# Substitutions in a minibinder against pyridoxamine 5'-phosphate oxidase

The target was pyridoxamine 5'-phosphate oxidase from Gammaproteobacteria.

Target sequence: MDTVQEAQLARLVFTNRWAALATVNDGKPLSSYVAYVADGEGALLVHISRLAKHTTHLLANPQGSLSISEVDTGDGDPQTLARVMLDGCVTLITRNTDAYQAARDQYVKVLPSALQRFSFADFLLFKFRIDEVKFVAGFGQSFTLSAETLWRVGAENRHSS

Starting binder sequence: RKTLKLKEAEFLVEAEFMGDVVAIVYLDGYYFLVIQDEDGDADASVIPKEEAEALVEVLRERGKLVSGPQKGVEVEVNV

Structure prediction before any mutation:
Amino acid sequence: MDTVQEAQLARLVFTNRWAALATVNDGKPLSSYVAYVADGEGALLVHISRLAKHTTHLLANPQGSLSISEVDTGDGDPQTLARVMLDGCVTLITRNTDAYQAARDQYVKVLPSALQRFSFADFLLFKFRIDEVKFVAGFGQSFTLSAETLWRVGAENRHSS
Amino acid sequence: RKTLKLKEAEFLVEAEFMGDVVAIVYLDGYYFLVIQDEDGDADASVIPKEEAEALVEVLRERGKLVSGPQKGVEVEVNV
Repeated sequence: MDTVQEAQLARLVFTNRWAALATVNDGKPLSSYVAYVADGEGALLVHISRLAKHTTHLLANPQGSLSISEVDTGDGDPQTLARVMLDGCVTLITRNTDAYQAARDQYVKVLPSALQRFSFADFLLFKFRIDEVKFVAGFGQSFTLSAETLWRVGAENRHSS
Repeated sequence: RKTLKLKEAEFLVEAEFMGDVVAIVYLDGYYFLVIQDEDGDADASVIPKEEAEALVEVLRERGKLVSGPQKGVEVEVNV
């Protein structure tokens, strides 16, 4: 990747807060949408209702994929849009712990509109740890990256985009 | 592993929540969270009694109480 592509990847992952989530139940895929927040320690935070199907899926099988894409404005070929797929696993952050409080504070700092949902009994907080990154910078330009590379790119581009 | 036959279950609460039909049910000593989409596909999971009680309250407070999932549906659940 060149420096322009690294900046593009950093913008795509770290300036957005909304992703498509893929989960699996009994061999069947489900697509849904979730908000996410980087925790500043090498993971993404996801705050979702126990009453949603994707939450049942992740509790039974923690494997998931988050996908983020540039917006299709209707101008040009959508196959040139930059997009990223983040494959990984979730772990539940247990309520009434220091880890939960720290993660909640970071989440609300990035997404203040979520504050009220932390008072709801059905909302659970997950840590999504990335195993593999697939980045498509444009048509014919794809990269398979480690989570370590993604975090480096994010750190180096925090104020350069 | 258990087959949940909804026509045999006691429905503690039934509500529409975020576009799905959701129910908390009791059958044969187990509490279940049942979520059914518009196509009739249902997912179920066994939940502890304490969680079932909390989710009943959430659904009564924040759900739209409606007739629940199709009762002719059977759902496979890992216990």

All structures and binding changes came from computed predictions of each variant's interface, not from measurement.

Trial 1. S45Y/R62S, made in the starting binder, was predicted to be strongly deleterious. Binder S45, on a strand, had hydrogen bonded to target R50, while the helix residue R62 had rested against target F120 and formed a salt bridge with target D122. The variant could not be placed reliably. Crowding by tyrosine and loss of the charge pair were both plausible causes. The starting design remained the template, the best design so far and the basis for the next trial.

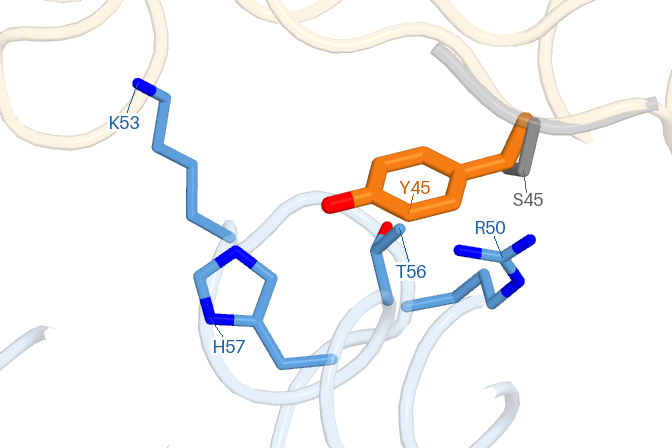
S45Y laid onto the earlier design's pose, with the old side chain gray, the new one orange, and target R50, K53, T56 and H57 blue. Only one of the repeated predictions is pictured each time, with dashes for its possible hydrogen bonds; the discussion ignores those that don't recur across predictions.

Trial 2. With A42L/E51D, the modelled interaction got weaker. Binder position 42 only grazed target K53 before and after. On the binder helix, D51 kept the salt bridge to target R50, but binder L33 and S45 lost their contacts with that arginine, and binder D43 lost its hydrogen bond to target N25. The shorter acid may have drawn the arginine away from its other partners.

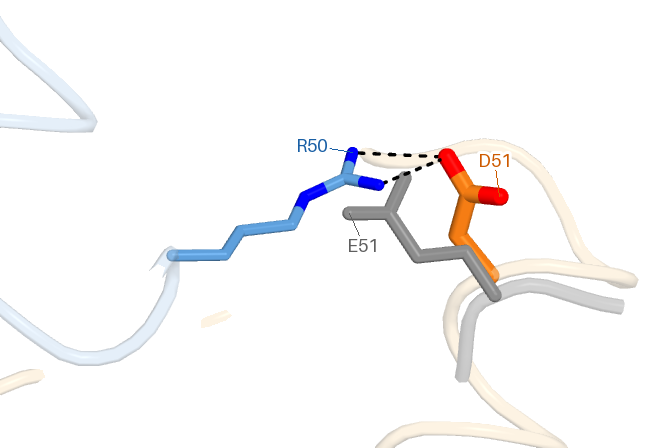
E51D beside target R50.

Trial 3. L33E/S45E was heavily disfavored by the calculation. Binder L33 had lain against target R50, whereas E33 lay against target L51. E45 lost the serine's hydrogen bond to the same arginine and only brushed target T56. Although both strand positions had been within reach of a positive charge, neither new acid formed a salt bridge with it.

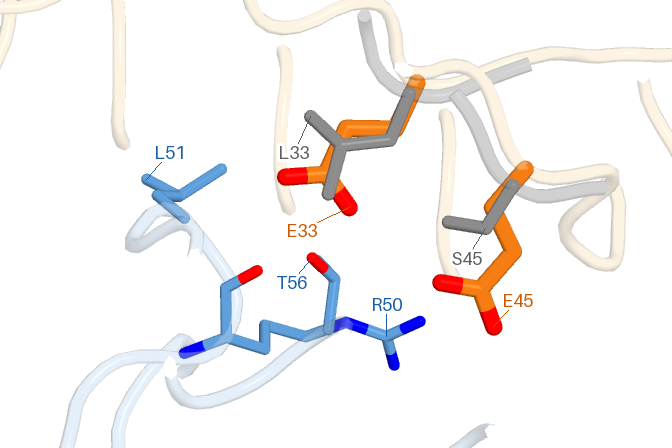
L33E/S45E with target R50, L51 and T56.

Trial 4. The predicted effect of L33K/D41E was positive. Binder K33 replaced the leucine's packing with hydrogen bonds to the backbone of target R50 and to target T56. Binder E41 kept the backbone hydrogen bond to target K53 and, with its longer reach, added a salt bridge to target K28. Together these gains apparently outweighed two losses, the salt bridge from binder D43 to target K53 and the hydrogen bond from binder S45 to target R50. This variant became the template.

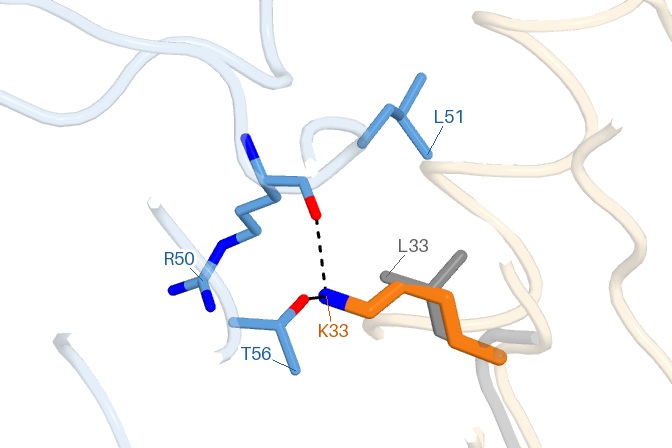
L33K with target R50, L51 and T56.

Trial 5. E51Y was predicted to diminish binding sharply. From the binder helix, E51 had both packed against target R50 and paired with its charge, and the tyrosine variant had no dependable placement. Because this substitution came alone, it suggested that an acid mattered here and that a bulky, neutral ring could not stand in for one.

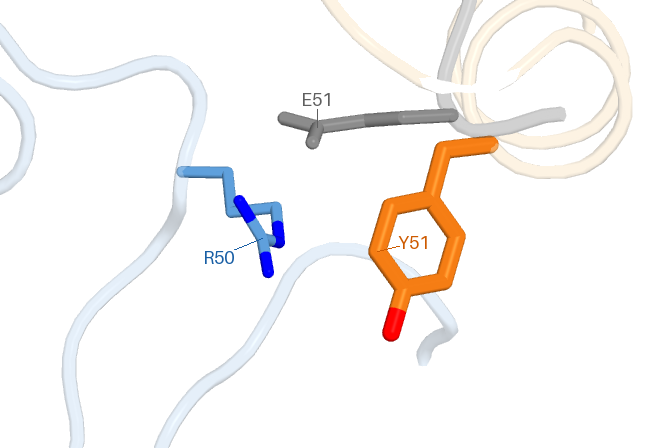
E51Y beside target R50.

Trial 6. D43S made the modelled interaction much weaker. Binder D43 had reached from its strand to hydrogen bond with target N25 and H57 while touching target K53. Serine made no lasting contact, and binder I35 also lost its packing against target L51. A small hydroxyl side chain probably lacked the reach and the pair of acceptor oxygens needed to span this polar patch.

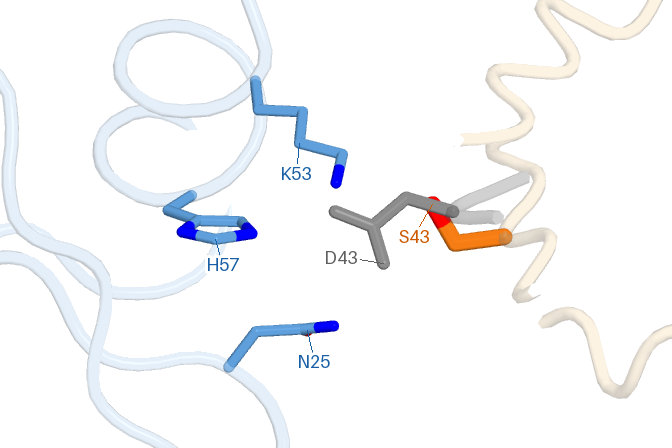
D43S with target N25, K53 and H57.

Trial 7. The calculation strongly disfavored F17L/K33F. In the template, binder F17 had packed against target L51, and binder K33 had donated hydrogen bonds to target T56 and the target R50 backbone. The variant's position on the target was uncertain. A phenylalanine side chain could not supply those bonds, and leucine offered less surface than the ring it replaced, so either change might have been responsible.

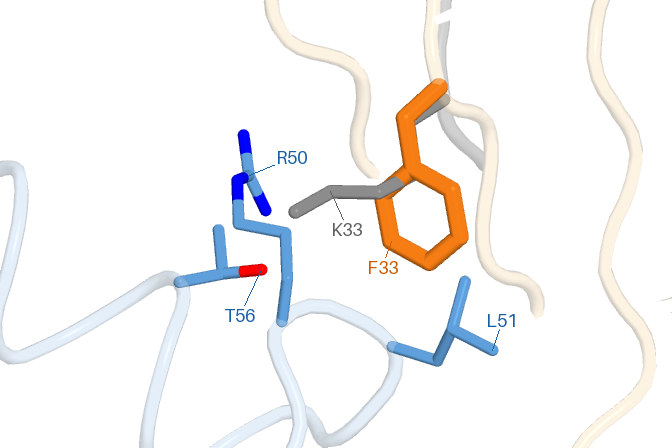
K33F with target R50, L51 and T56.

Trial 8. I35L/D37V had a large negative predicted effect. Binder I35 had covered target L51, A52 and K53, and D37, on the same strand, had formed a salt bridge with that lysine. No trustworthy complex emerged. Valine removed the charge, while leucine kept the hydrophobic volume but moved the branch point, which may have spoiled a close fit.

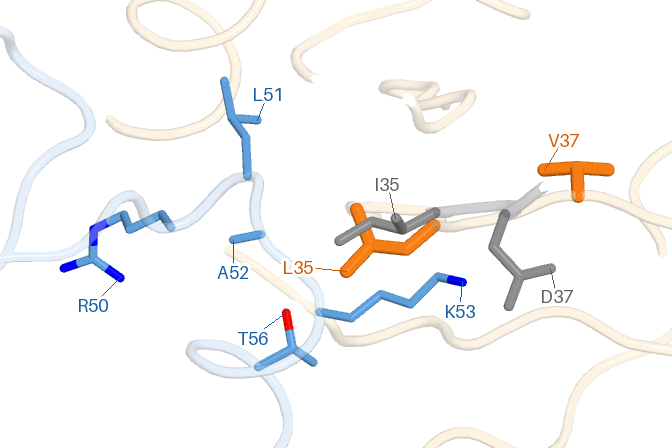
I35L/D37V with target R50, L51, A52, K53 and T56.

Trial 9. K33R/R62F was predicted to be highly deleterious. The binder's placement was too uncertain to assign new contacts. Phenylalanine at binder position 62 might still have packed against target F120, but it could not keep the salt bridge to target D122. Arginine preserved the charge of binder K33, though its broad tip may have fitted poorly between target T56 and the target R50 backbone.

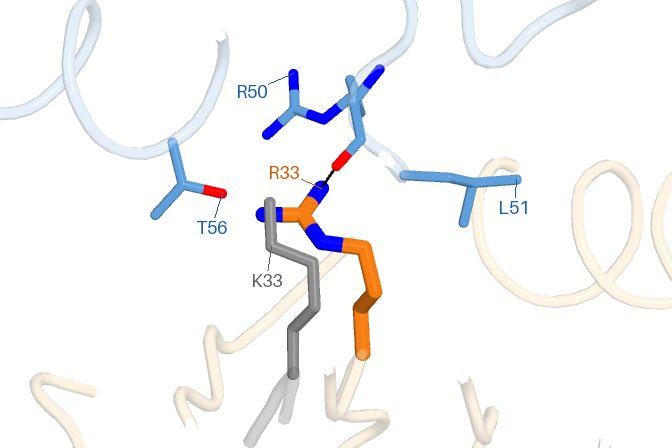
K33R with target R50, L51 and T56.

Trial 10. With V22A/E41F, the modelled interaction became far weaker. Binder V22 had scarcely reached target L51, whereas binder E41 had engaged target K28 through a salt bridge and target K53 through a backbone hydrogen bond. The variant did not settle into a reliable arrangement. An aromatic ring may have been ill suited beside these lysines, or the smaller alanine may have loosened the binder's own packing.

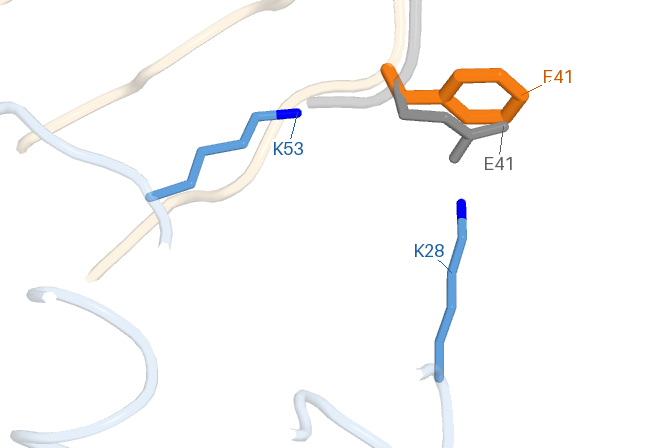
E41F with target K28 and K53.

Trial 11. A54L/P69A was predicted to boost binding. Neither binder position had made a stable contact with the target, but L54 now reached from the helix to target A121, while neighboring binder L55 lost contact with target D122. Binder A69, in a loop, still made no lasting contact. The added hydrophobic packing was the likelier explanation, although the substitutions were not tested separately. Both were carried into the new template.

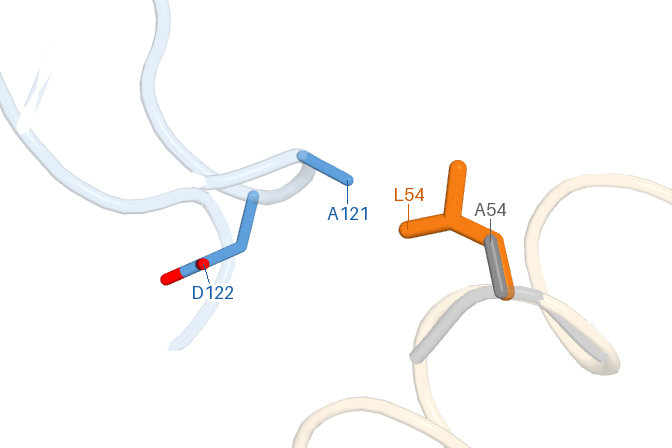
A54L with target A121 and D122.

Trial 12. The predicted effect of D37Y/L59M was strongly negative. Binder D37 had paired with target K53, and L59 on the binder helix had rested against target L51. No credible placement was found for the variant. As in trial 8, the acid at position 37 was removed alongside a conservative hydrophobic change, so the lost charge was a reasonable but unproven cause.

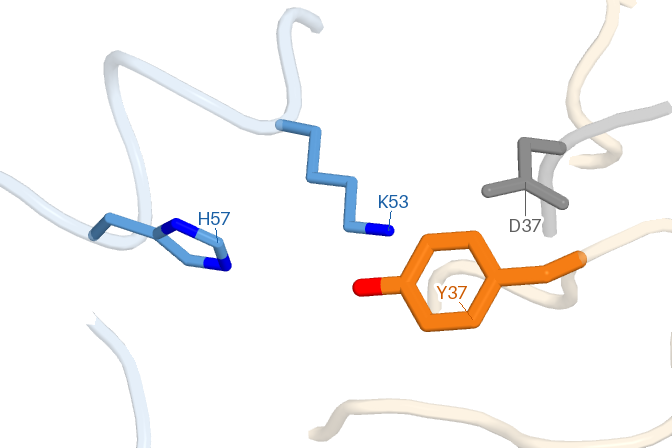
D37Y with target K53 and H57.

Trial 13. M18I/D20Y was predicted to diminish binding greatly. Binder loop position 18 only skimmed target S49 and A52 with either side chain. On the following strand, D20 had hardly met target K53, whereas Y20 packed against both target A52 and K53. The contacts did not explain the result, though removing a negative charge near the lysine may have contributed.

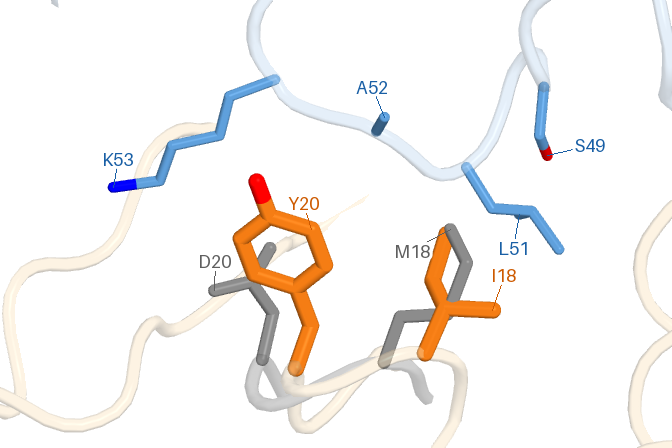
M18I/D20Y with target S49, L51, A52 and K53.

Trial 14. E41Q was predicted to be neutral. Binder Q41 exchanged the salt bridge with target K28 for a hydrogen bond and kept the backbone hydrogen bond to target K53, while binder K33 gained packing against target T56. A polar side chain of this length appeared sufficient even without a charge. The template kept E41.

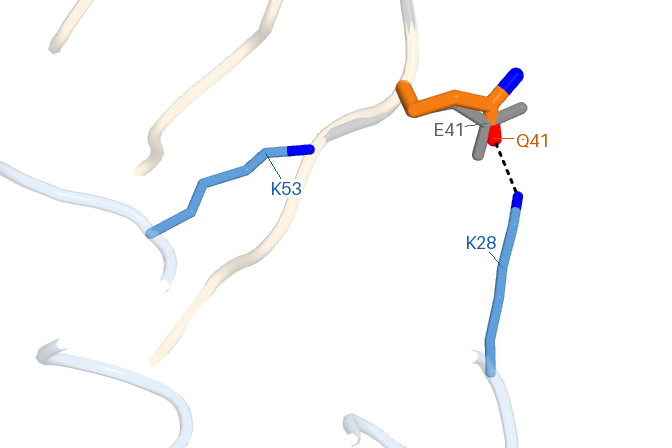
E41Q with target K28 and K53.

Trial 15. I35V/D37E was disfavored by the calculation by a wide margin. Binder V35, one carbon smaller than isoleucine, still touched target K53 but no longer reached target L51 or A52. Binder E37 lay against the same lysine without the aspartate's salt bridge. Both substitutions preserved chemical character, which suggested that exact side-chain length mattered at one or both strand positions.

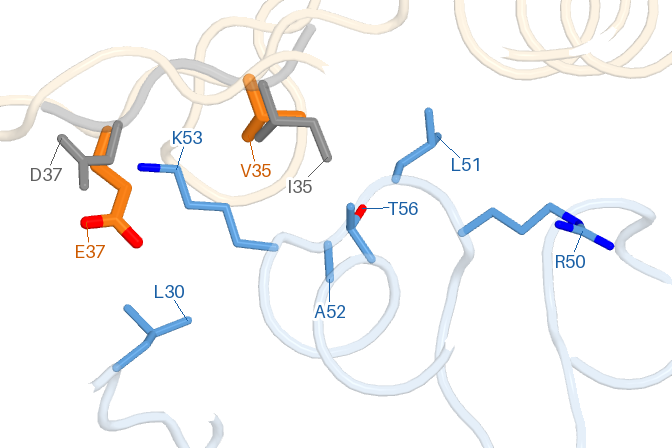
I35V/D37E with target L30, R50, L51, A52, K53 and T56.

Trial 16. F17I/V58T had a negative predicted effect. Binder I17 only grazed target L51, against which the phenylalanine had packed. On the binder helix, T58 kept the contact that the similarly shaped valine had made with target D122. Reduced cover of the target leucine was the more visible cause, but a cost from the polar threonine could not be excluded.

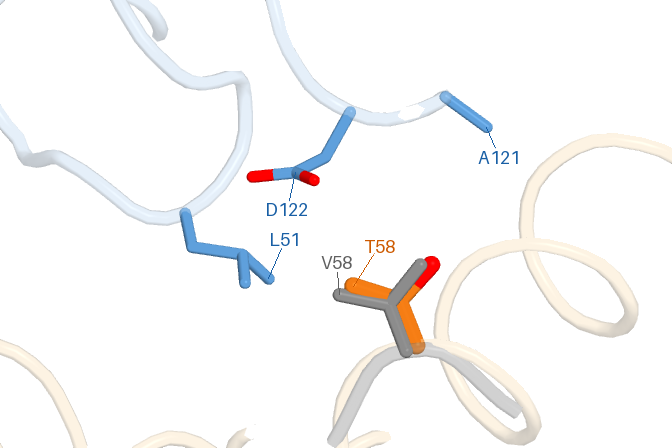
V58T with target L51, A121 and D122.

Trial 17. D37W left the modelled interaction much weaker. Tryptophan still lay against target K53, but the salt bridge was gone, and binder E41 lost its backbone hydrogen bond to that residue. This single substitution suggested that bulk could not replace a well-placed charge, consistent with the valine, tyrosine and glutamate variants at binder position 37.

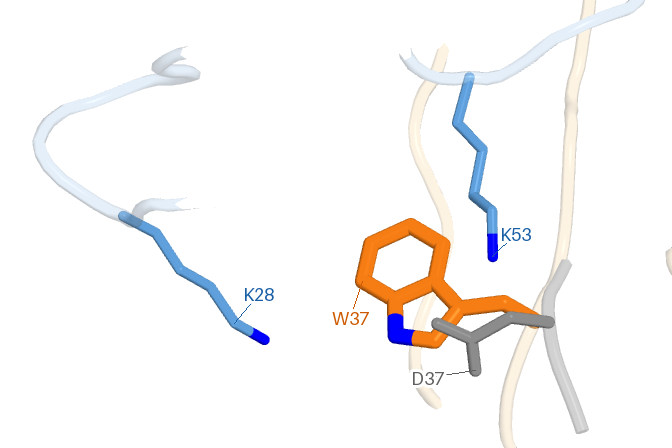
D37W with target K28 and K53.

Trial 18. D43E was predicted to be beneficial. Binder E43 kept the hydrogen bonds to target N25 and H57 and the packing against target K53, and it added packing against the histidine. The salt bridge to target K53, which D43 had regained in this template, disappeared, as did the packing of binder D37 on that lysine. The extra methylene probably let the acid sit more snugly in the patch that serine had failed to span. The substitution was kept.

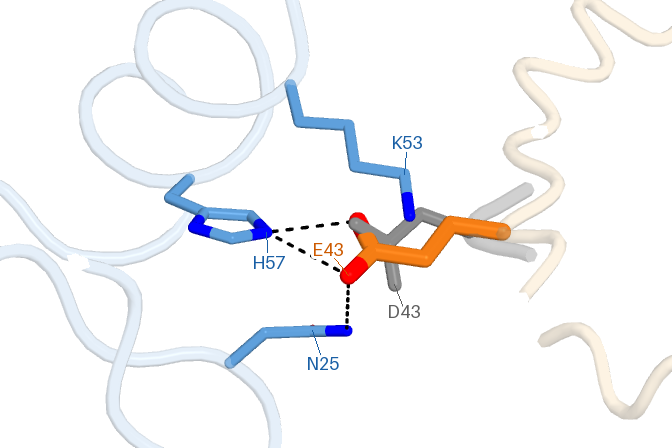
D43E with target N25, K53 and H57.

The best design was the trial 18 variant, which carried L33K/D41E/D43E/A54L/P69A. Its modelled interaction was far stronger than that of the starting binder, and its interface was predicted with confidence.

Final binder sequence: RKTLKLKEAEFLVEAEFMGDVVAIVYLDGYYFKVIQDEDGEAEASVIPKEEAELLVEVLRERGKLVSGAQKGVEVEVNV

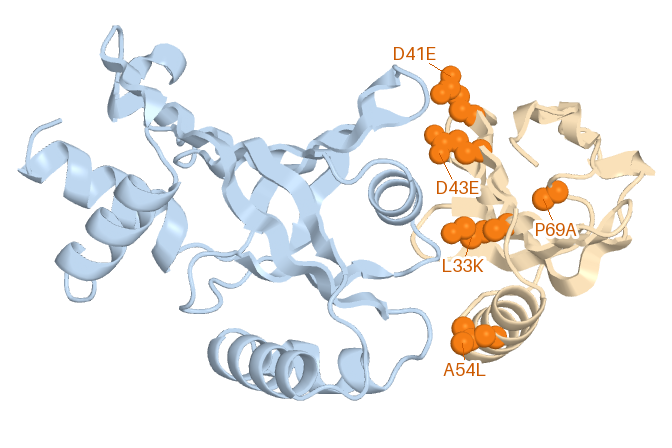
The whole final complex, with the target pale blue, the binder pale orange and the side chains that differ from the start as orange spheres.

On the binder's strands, the predictions favored polar side chains of particular lengths: lysine at 33 to hydrogen bond with target T56 and the target R50 backbone, aspartate at 37 to pair with target K53, and glutamate at 43 to span target N25 and H57. Binder position 41 accepted glutamate or glutamine. Its backbone hydrogen bond to target K53 persisted in the final complex, whereas its salt bridge to target K28 did not. From the helix, binder E51 and R62 supplied opposite charges for target R50 and D122, respectively, with R62 also lying against target F120. Binder R1 paired with target D26 but was never varied.

The predictions also favored hydrophobic cover of target L51 by binder F17, I35, L55 and L59, extended by binder L54 against target A121 and binder V58 against target D122. They disfavored variants that shrank binder F17 or I35, put acids at both 33 and 45, shortened 43 to serine, or replaced charged interface residues with aromatic rings. Many of those substitutions came in pairs, so the firmest warnings were against tryptophan at 37, serine at 43 and tyrosine at 51, each of which was tried alone.